# Fitting a minibinder to ParE

How can a small protein hold a surface that is both oily and charged? The site on ParE, a plasmid stabilization protein from Mesorhizobium, is mostly helical and mixes leucine, isoleucine, methionine and proline with arginine and glutamate. Covering nonpolar side chains generally pays, while burying a charge without a partner is costly.

Target sequence: MRHELTQPAERDIRDILRNSMQMFGPQQVRSYARIIERGLELVSEDPDRPGSIERDELAAGVRLLHLEIAARRRGGAAHCLYYMKGRLSDETIGVIVVRVLHERMEPRHRVIRALKNVARAKAGSPEIPDGDEPSSGPGSSFESS

Starting binder, 67 residues: EYPRRFFLYDDLSWAEMEDMLEEYKKVRKEYRVSSSSSRKVLELAFELMGEYMEELRAKYEEYYEEE

Here is the predicted structure of the unmutated complex.
């Protein structure tokens, strides 16, 4: 089946790749972009695949796939795809990728807000900005020294 | 004095950077006939790489050009 990214998910991916460029350089950007692409292929081929996790407590039908599965090596990725089946822009049923979040980020508010923004976009309402910028993930510090 | 983040590219030659951009262009070509959203991530990576490549080239040329 096909997939689509929400606007928050597109921003998540852009931010992940931008941070990879700034911290590790262009080789890591290339490698990580391929890992993300592989992850998207995996959930599109089988949204309920082994290794995916039900996260209905976030919202009905939401699932999680850790991108380490797409990287096929220990420690190869630190982000999670949050996705669900739903109606795509062409009216077909497919996979909607709601967010792409670091494994240490708390997903609840970020997933709920992204889903509200999708619903508001369909109703013509303005997008609610993402709340807090992730100020800390593994290996980053917001505290100045 | 150079901003610290520009030195992230000092470990790579221009040839290595160009090779990486060419590889991304090849990957993008493989998905060109598909309107799949999976091409979106590679397009974002290509755009990002191009932006940083152009920024780096401009500063490299400015650094080696004398006023």
């Amino acid at each position: 089946m096909r997939h689509e990214l929400t606007q928050p998910a597109e921003r998540d991916i852009r931010d992940i790749l931008r941070n990879s460029m700034q911290m590790f350089g262009p080789q890591q950007v290339r490698s990580y972009a391929r890992i993300i692409e592989r992850g998207l292929e995996l959930v599109s081929e089988d949204p309920d695949r082994p290794g995916s996790i039900e996260r209905d407590e976030l919202a009905a039908g939401v699932r999680l796939l850790h991108l380490e599965i797409a990287a096929r090596r220990r420690g190869g990725a630190a982000h999670c795809l949050y996705y669900m089946k739903g109606r795509l822009s062409d009216e077909t049923i497919g996979v909607i990728v709601v967010r792409v979040l670091h494994e240490r980020m708390e997903p609840r508010h970020r997933v709920i807000r992204a889903l509200k923004n999708v619903a508001r976009a369909k109703a013509g309402s303005p997008e609610i900005p993402d709340g807090d910028e992730p100020s800390s993930g593994p290996g980053s510090s917001f505290e100045s020294s | 004095e150079y901003p610290r983040r520009f030195f992230l590219y000092d470990d790579l030659s221009w040839a290595e950077m160009e090779d990486m951009l060419e590889e991304y262009k090849k990957v993008r070509k493989e998905y060109r006939v598909s309107s799949s959203s999976s091409r979106k991530v590679l397009e974002l990576a290509f755009e990002l790489m191009g932006e940083y490549m152009e920024e780096l080239r401009a500063k490299y040329e400015e650094y080696y050009e004398e006023e």

Every effect described here rests on how a structure predictor scores the interface, so structures and outcomes alike are computed, not measured. Each design is made from and compared with the parent, the best binder so far. All replacements are in the binder, which faces ParE with two helices.

## Design 1: Glu23→Trp + Ser37→Tyr + Ala45→Val + Leu48→Tyr

Problem: Glu23 forms salt bridges with ParE's Arg30 and Arg34, and Leu48 rests on ParE's Leu17 and Arg18. Ser37 and Ala45 only graze the target. What does added bulk do?

Solution: The score is about level, and the parent stays. Trp23 packs against ParE's Arg30, Tyr37 against its His3 and Glu41, and Tyr48 against its Arg14 and Arg18. The pose shifts, several contacts with ParE's Pro26 disappear, and gains may cancel losses.

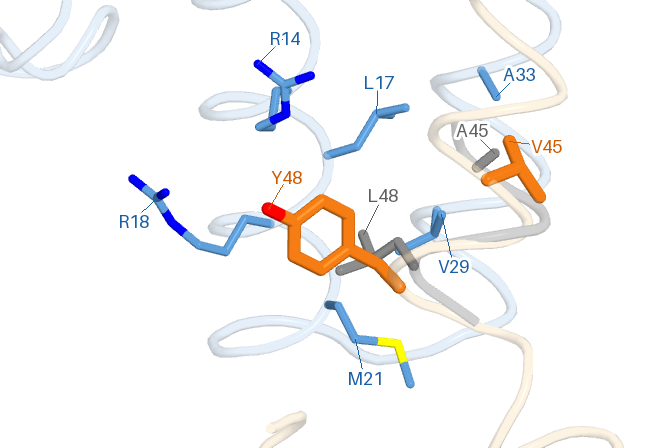
Leu48→Tyr and Ala45→Val near ParE's Arg14, Leu17, Arg18 and Ala33, with old side chains gray, new ones orange and target residues blue. Here and below, any dashes link polar atoms that lie close in one sampled model; the text follows the consensus of the predictions, so the two can differ.

## Design 2: Leu48→Tyr

Problem: Leu48 lies against ParE's Leu17 and Arg18. How does tyrosine fare here alone?

Solution: It is computed to be unfavorable and is dropped. No reliable pose emerges. The ring may fit poorly unless accompanying changes let the binder shift, as in Design 1.

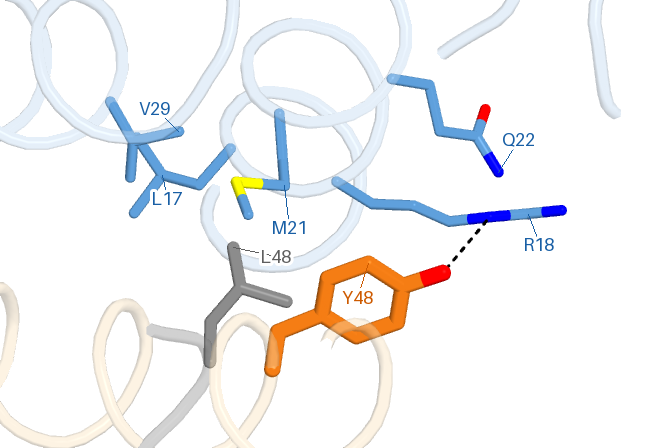
Leu48→Tyr near ParE's Leu17, Arg18 and Met21.

## Design 3: Leu8→Lys + Tyr24→Lys

Problem: Neither Leu8, in a loop, nor Tyr24, in the first helix, steadily touches ParE. Does positive charge matter there?

Solution: The pair is computed to be neutral, so the parent stands. Lys8 only brushes ParE's Gln22, and Lys24 makes no lasting contact. Both seem too peripheral to matter much.

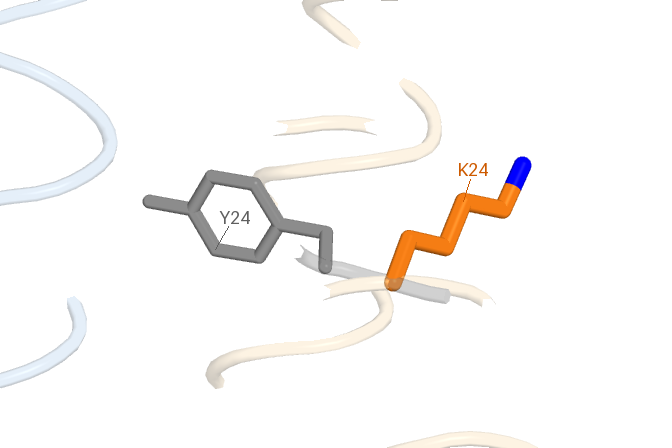
Tyr24→Lys, with the old binder overlaid on the new pose and no target residue close enough to draw.

## Design 4: Leu48→Val

Problem: What happens if Leu48, in the second helix against ParE's Leu17 and Arg18, loses a carbon?

Solution: This design is superior by the score and becomes the parent. Val48 keeps the same partners while the pose shifts. The binder's Tyr9, Leu12 and Met17 leave ParE's Pro26, and the binder's Glu23 settles against that proline and the neighboring Gln27. A shorter nonpolar side chain probably lets the helices seat differently.

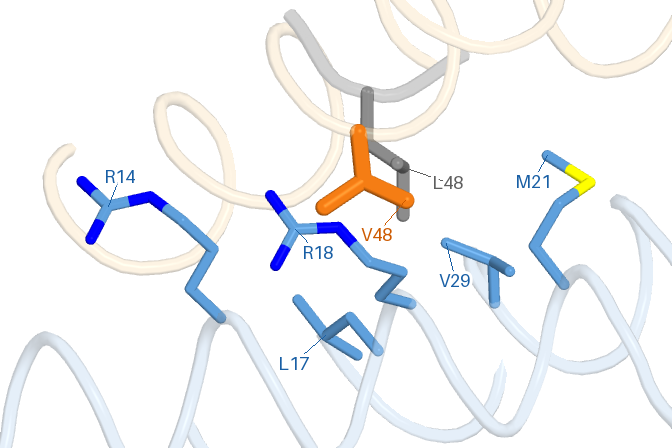
Leu48→Val beside ParE's Leu17, Arg18 and Met21.

## Design 5: Ser13→Arg + Lys40→Arg

Problem: Ser13 has no steady partner, while Lys40 forms a salt bridge with ParE's Glu10. What do arginines bring?

Solution: Together they are expected to help, and both are kept. Arg40 retains the bridge and adds packing on ParE's Leu5, though it nears the like-charged target Arg14. Arg13 makes no steady contact. Elsewhere, Val48 reaches ParE's Met21 and Ser37 hydrogen-bonds through backbone to ParE's His3. The gain may reflect this snugger fit, but neither replacement can be credited alone.

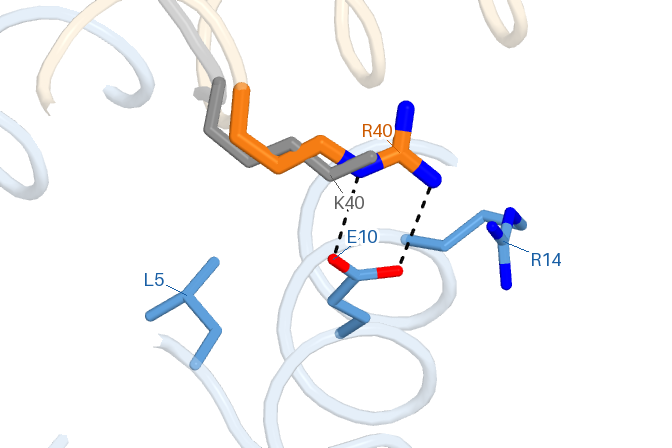
Lys40→Arg beside ParE's Leu5, Glu10 and Arg14.

## Design 6: Met20→Leu + Ser36→Gly + Ser37→Gly + Leu44→Ile

Problem: Met20 touches ParE's Met21 and Pro26, and Leu44 its Glu10, Ile13 and Arg14. Ser36, in a loop, has no steady partner, and Ser37 bonds to ParE's His3. How do two nonpolar swaps and two glycines fare?

Solution: The set is computed to be favorable and carries forward. Leu20 holds only ParE's Pro26, Ile44 keeps the same neighbors, and Gly37 preserves the backbone bond, which needs no side chain. These similar contacts do not explain the gain.

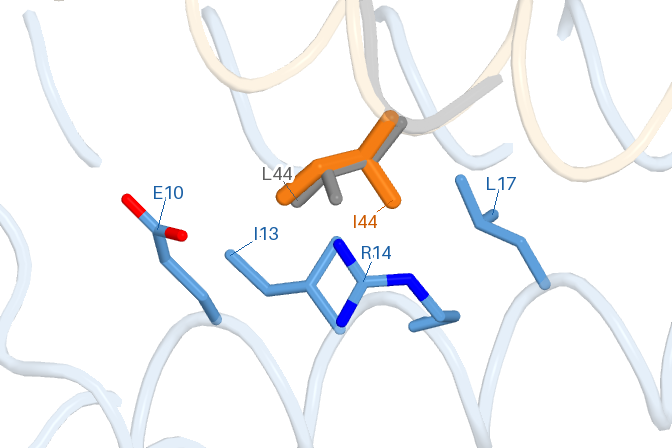
Leu44→Ile among ParE's Glu10, Ile13, Arg14 and Leu17.

## Design 7: Glu51→Gln + Tyr52→Ile

Problem: Glu51 pairs with ParE's Arg18, and Tyr52 lies on ParE's Met21. What follows from removing the charge and the ring?

Solution: The result is far inferior by the score, and the parent remains. Gln51 hardly reaches the arginine. Ile52 still meets the methionine, but Val48 no longer does. The lost salt bridge is a plausible cause, although altered packing may contribute.

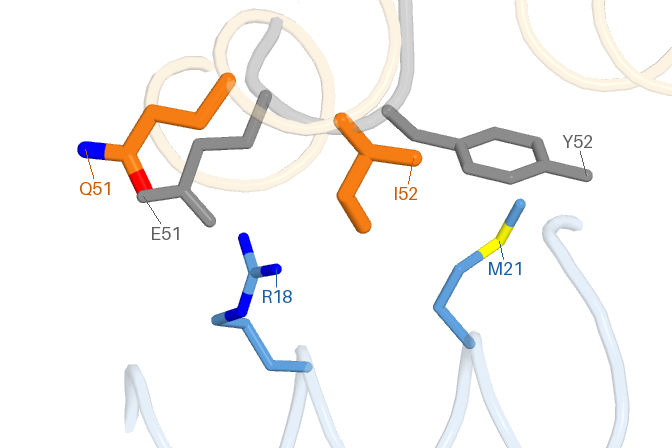
Tyr52→Ile and Glu51→Gln beside ParE's Arg18 and Met21.

## Design 8: Glu47→Asp

Problem: Glu47 forms a salt bridge with ParE's Arg14. Does the length of this acid matter?

Solution: The score hardly moves, and Glu47 stays. Asp47 makes the same bridge, suggesting that either acid can reach this flexible arginine.

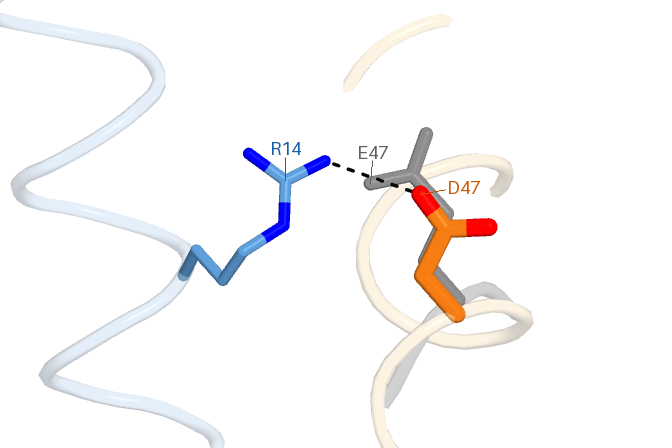
Glu47→Asp beside ParE's Arg14.

## Design 9: Val27→Ala + Glu30→Lys

Problem: Val27 packs against ParE's Arg30, and the binder's Glu30 pairs with both that arginine and ParE's Arg34. What do a trimmed side chain and a reversed charge do?

Solution: They are expected to hurt badly and are discarded. Neither new residue holds a contact, and Glu23 slips off ParE's Pro26 and Gln27. Lysine is probably repelled by the arginines, while alanine offers them less surface.

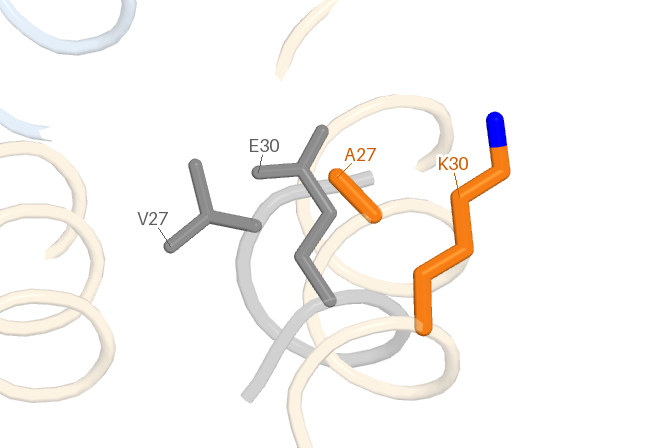
Glu30→Lys and Val27→Ala, with the old binder overlaid on the new pose and no target residue near enough to draw.

## Design 10: Leu20→Arg

Problem: Leu20 covers ParE's Pro26. How does a long, charged side chain compare?

Solution: Arginine is computed to be strongly unfavorable, so leucine stays. Arg20 finds no steady partner. Proline offers a nonpolar ring and nothing to balance a charge, and ParE's nearby Arg30 may add repulsion.

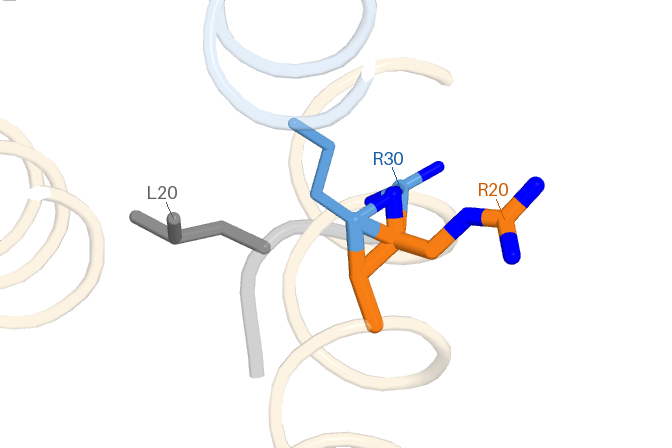
Leu20→Arg near ParE's Arg30, with the old binder overlaid on the new pose.

## Design 11: Ser38→Val

Problem: Ser38, near the start of the second helix, has a backbone hydrogen bond with ParE's His3 and touches ParE's Glu37. What does a nonpolar side chain change?

Solution: Valine is expected to help, and this becomes the parent. The hydrogen bond goes, but Val38 packs against ParE's Glu37, now joined by the binder's Val41. Covering the carbon portion of that glutamate apparently outweighs the lost bond.

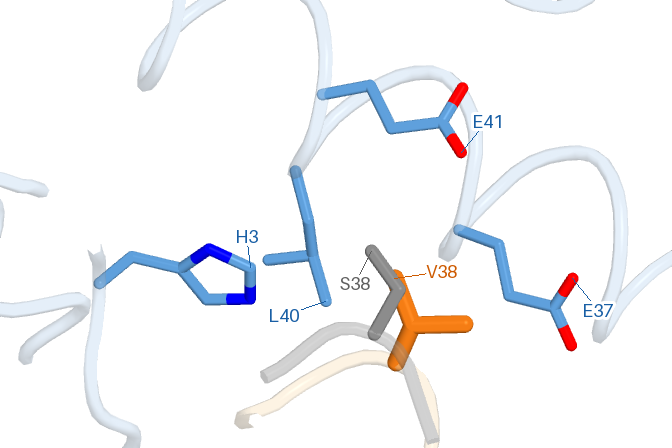
Ser38→Val near ParE's His3, Glu37, Leu40 and Glu41.

## Design 12: Leu20→Gly + Val38→His + Val41→Asn + Val48→Met

Problem: On the target, Leu20 meets Pro26 and Val38 meets Glu37. Val41 sits among ParE's Ile13, Ala33, Ile36 and Glu37, and Val48 against its Leu17, Arg18 and Met21. What if all four change?

Solution: By the score, the design is greatly inferior and is set aside. Its pose is too uncertain to assign contacts. Polar asparagine in a largely oily pocket is one suspect, but the effects cannot be separated.

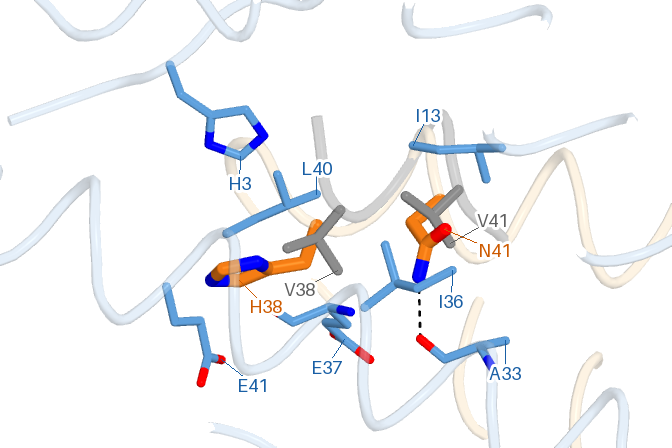
Val41→Asn and Val38→His near ParE's Ile13, Ala33, Ile36 and Glu37.

## Design 13: Arg40→Lys

Problem: Arg40 pairs with ParE's Glu10 and lies close to ParE's Arg14. What does returning to lysine do?

Solution: Little change is computed, and Arg40 is retained. Lys40 packs on ParE's Leu5 and Glu10 without the salt bridge, while Glu47 gains a bridge to ParE's Arg18. Either base seems acceptable, which cautions against crediting Design 5 to Arg40 alone.

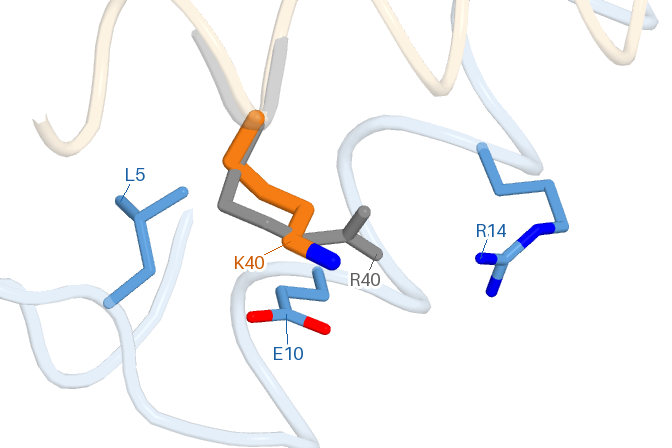
Arg40→Lys near ParE's Leu5, Glu10 and Arg14.

## Design 14: Glu23→Gln + Val48→Trp

Problem: Glu23 touches ParE's Pro26 and Gln27 and pairs with its Arg30. Val48 nestles against ParE's Leu17, Arg18 and Met21. How do an amide and a large ring fare?

Solution: The combination is expected to hurt considerably, leaving the parent in place. Trp48 keeps valine's partners and hydrogen-bonds to the backbone of ParE's Arg14. However, Gln23 forms no salt bridge, and Glu51 loses its bridge to ParE's Arg18. The ring's added contact may come at its neighbors' expense, though either replacement could be responsible.

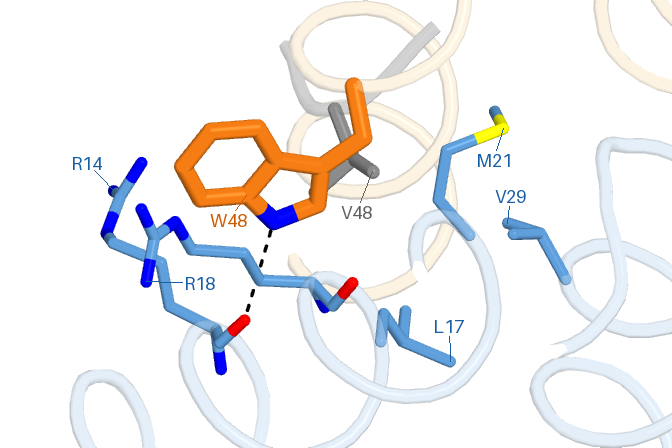
Val48→Trp among ParE's Arg14, Leu17, Arg18 and Met21.

## Design 15: Lys26→Glu + Val27→Ala + Met49→Ala + Tyr52→Lys

Problem: Lys26 and Val27 rest against ParE's Arg30, the lysine despite its like charge. Met49 and Tyr52 cover ParE's Met21. What comes of changing both pairs?

Solution: The net effect is computed to be unfavorable, and nothing is kept. Glu26 finds no salt bridge, Ala27 loses contact, and Ala49 scarcely reaches the methionine, which Lys52 still touches. Lost packing probably outweighs any relief from repulsion.

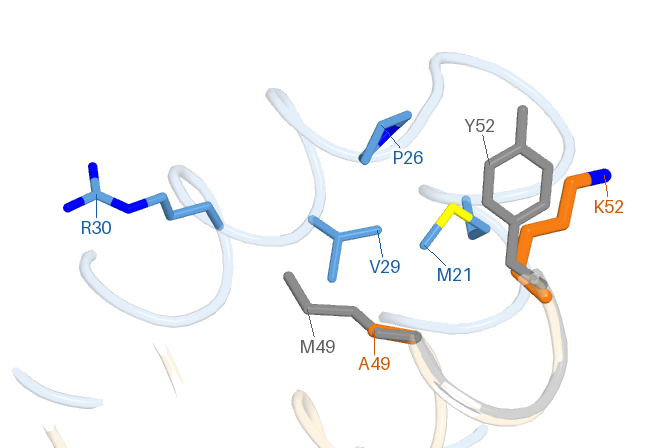
Met49→Ala and Tyr52→Lys near ParE's Met21, Pro26 and Val29.

## Design 16: Leu20→Lys + Glu51→Arg

Problem: Leu20 sits on ParE's Pro26, and Glu51 pairs with ParE's Arg18. What do positive charges do here?

Solution: A large drop in the score makes this design inferior, and the parent holds. Lys20 still touches the proline, but Arg51 faces a like charge, and Met49 leaves ParE's Met21. Repulsion replacing attraction is a likely cause, and Design 10 suggests that charge at position 20 also costs something.

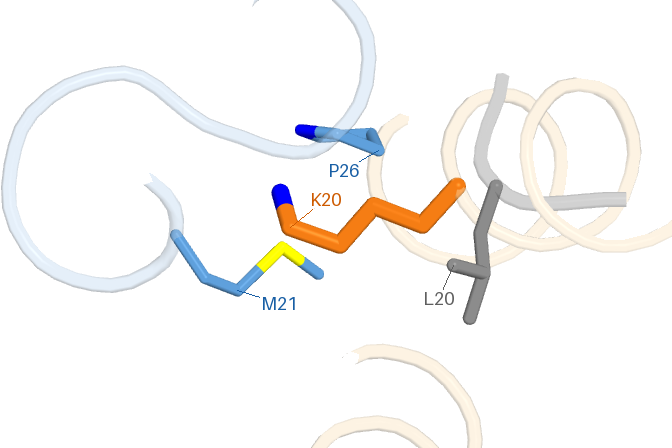
Leu20→Lys near ParE's Met21 and Pro26.

## Design 17: Met49→Asp + Tyr52→Met

Problem: Met49 and Tyr52 both pack against ParE's Met21. How do an acid and a flexible nonpolar chain compare?

Solution: The pair is computed to be highly unfavorable and is not adopted. Met52 keeps the contact, while Asp49 only skims ParE's Met21, Pro26 and Val29, and Glu23 loses its packing. An acid probably suits this oily patch poorly, though losing tyrosine may also matter.

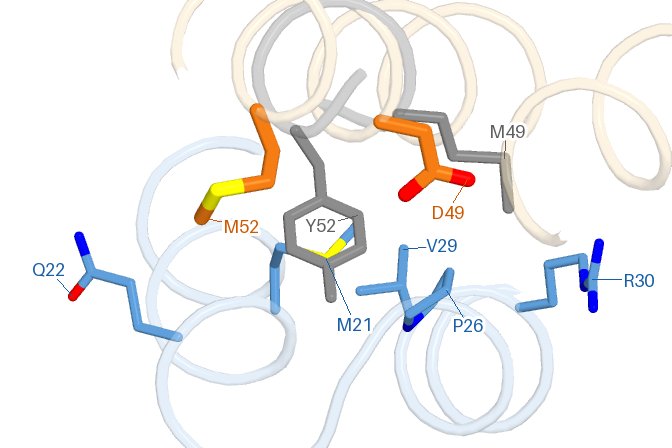
Met49→Asp and Tyr52→Met near ParE's Met21, Pro26 and Val29.

## What ParE asks of a binder

The best binder is Design 11, which carries Ser13→Arg + Met20→Leu + Ser36→Gly + Ser37→Gly + Ser38→Val + Lys40→Arg + Leu44→Ile + Leu48→Val. It is far superior to the start by the score, and its interface is confidently predicted.

Final sequence: EYPRRFFLYDDLRWAEMEDLLEEYKKVRKEYRVSSGGVRRVLEIAFEVMGEYMEELRAKYEEYYEEE

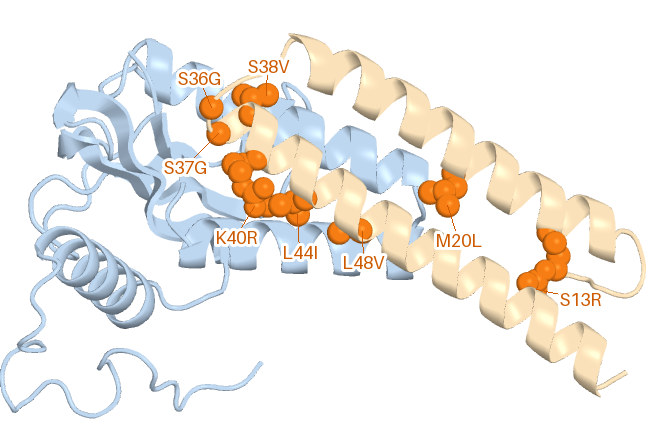
The final complex, with ParE pale blue, the binder pale orange and side chains that differ from the start as orange spheres.

The predictions favor compact nonpolar side chains along the binder's second helix: Val38 on ParE's Glu37, Val41 among its Ile13, Ala33 and Ile36, Ile44 on its Ile13, and Val48 on its Leu17 and Met21. Of these, the valines at 38 and 48 each help as single replacements. The binder's Met49 and Tyr52 also cover ParE's Met21, and in the first helix Leu20 covers ParE's Pro26 while Val27 rests on its Arg30.

Around this core, the predictions favor acids facing the target's arginines: Glu23 and Glu30 toward Arg30 and Arg34, either acid at 47 toward Arg14, and Glu51 toward Arg18. Either lysine or arginine serves at binder position 40, opposite ParE's Glu10.

They argue against arginine at binder position 20 and, in most settings tried, a large ring at 48. On evidence from combined replacements only, they also discourage removing the acid at 30 or 51, shrinking Val27 or Met49, and placing polar residues at 41 or 49.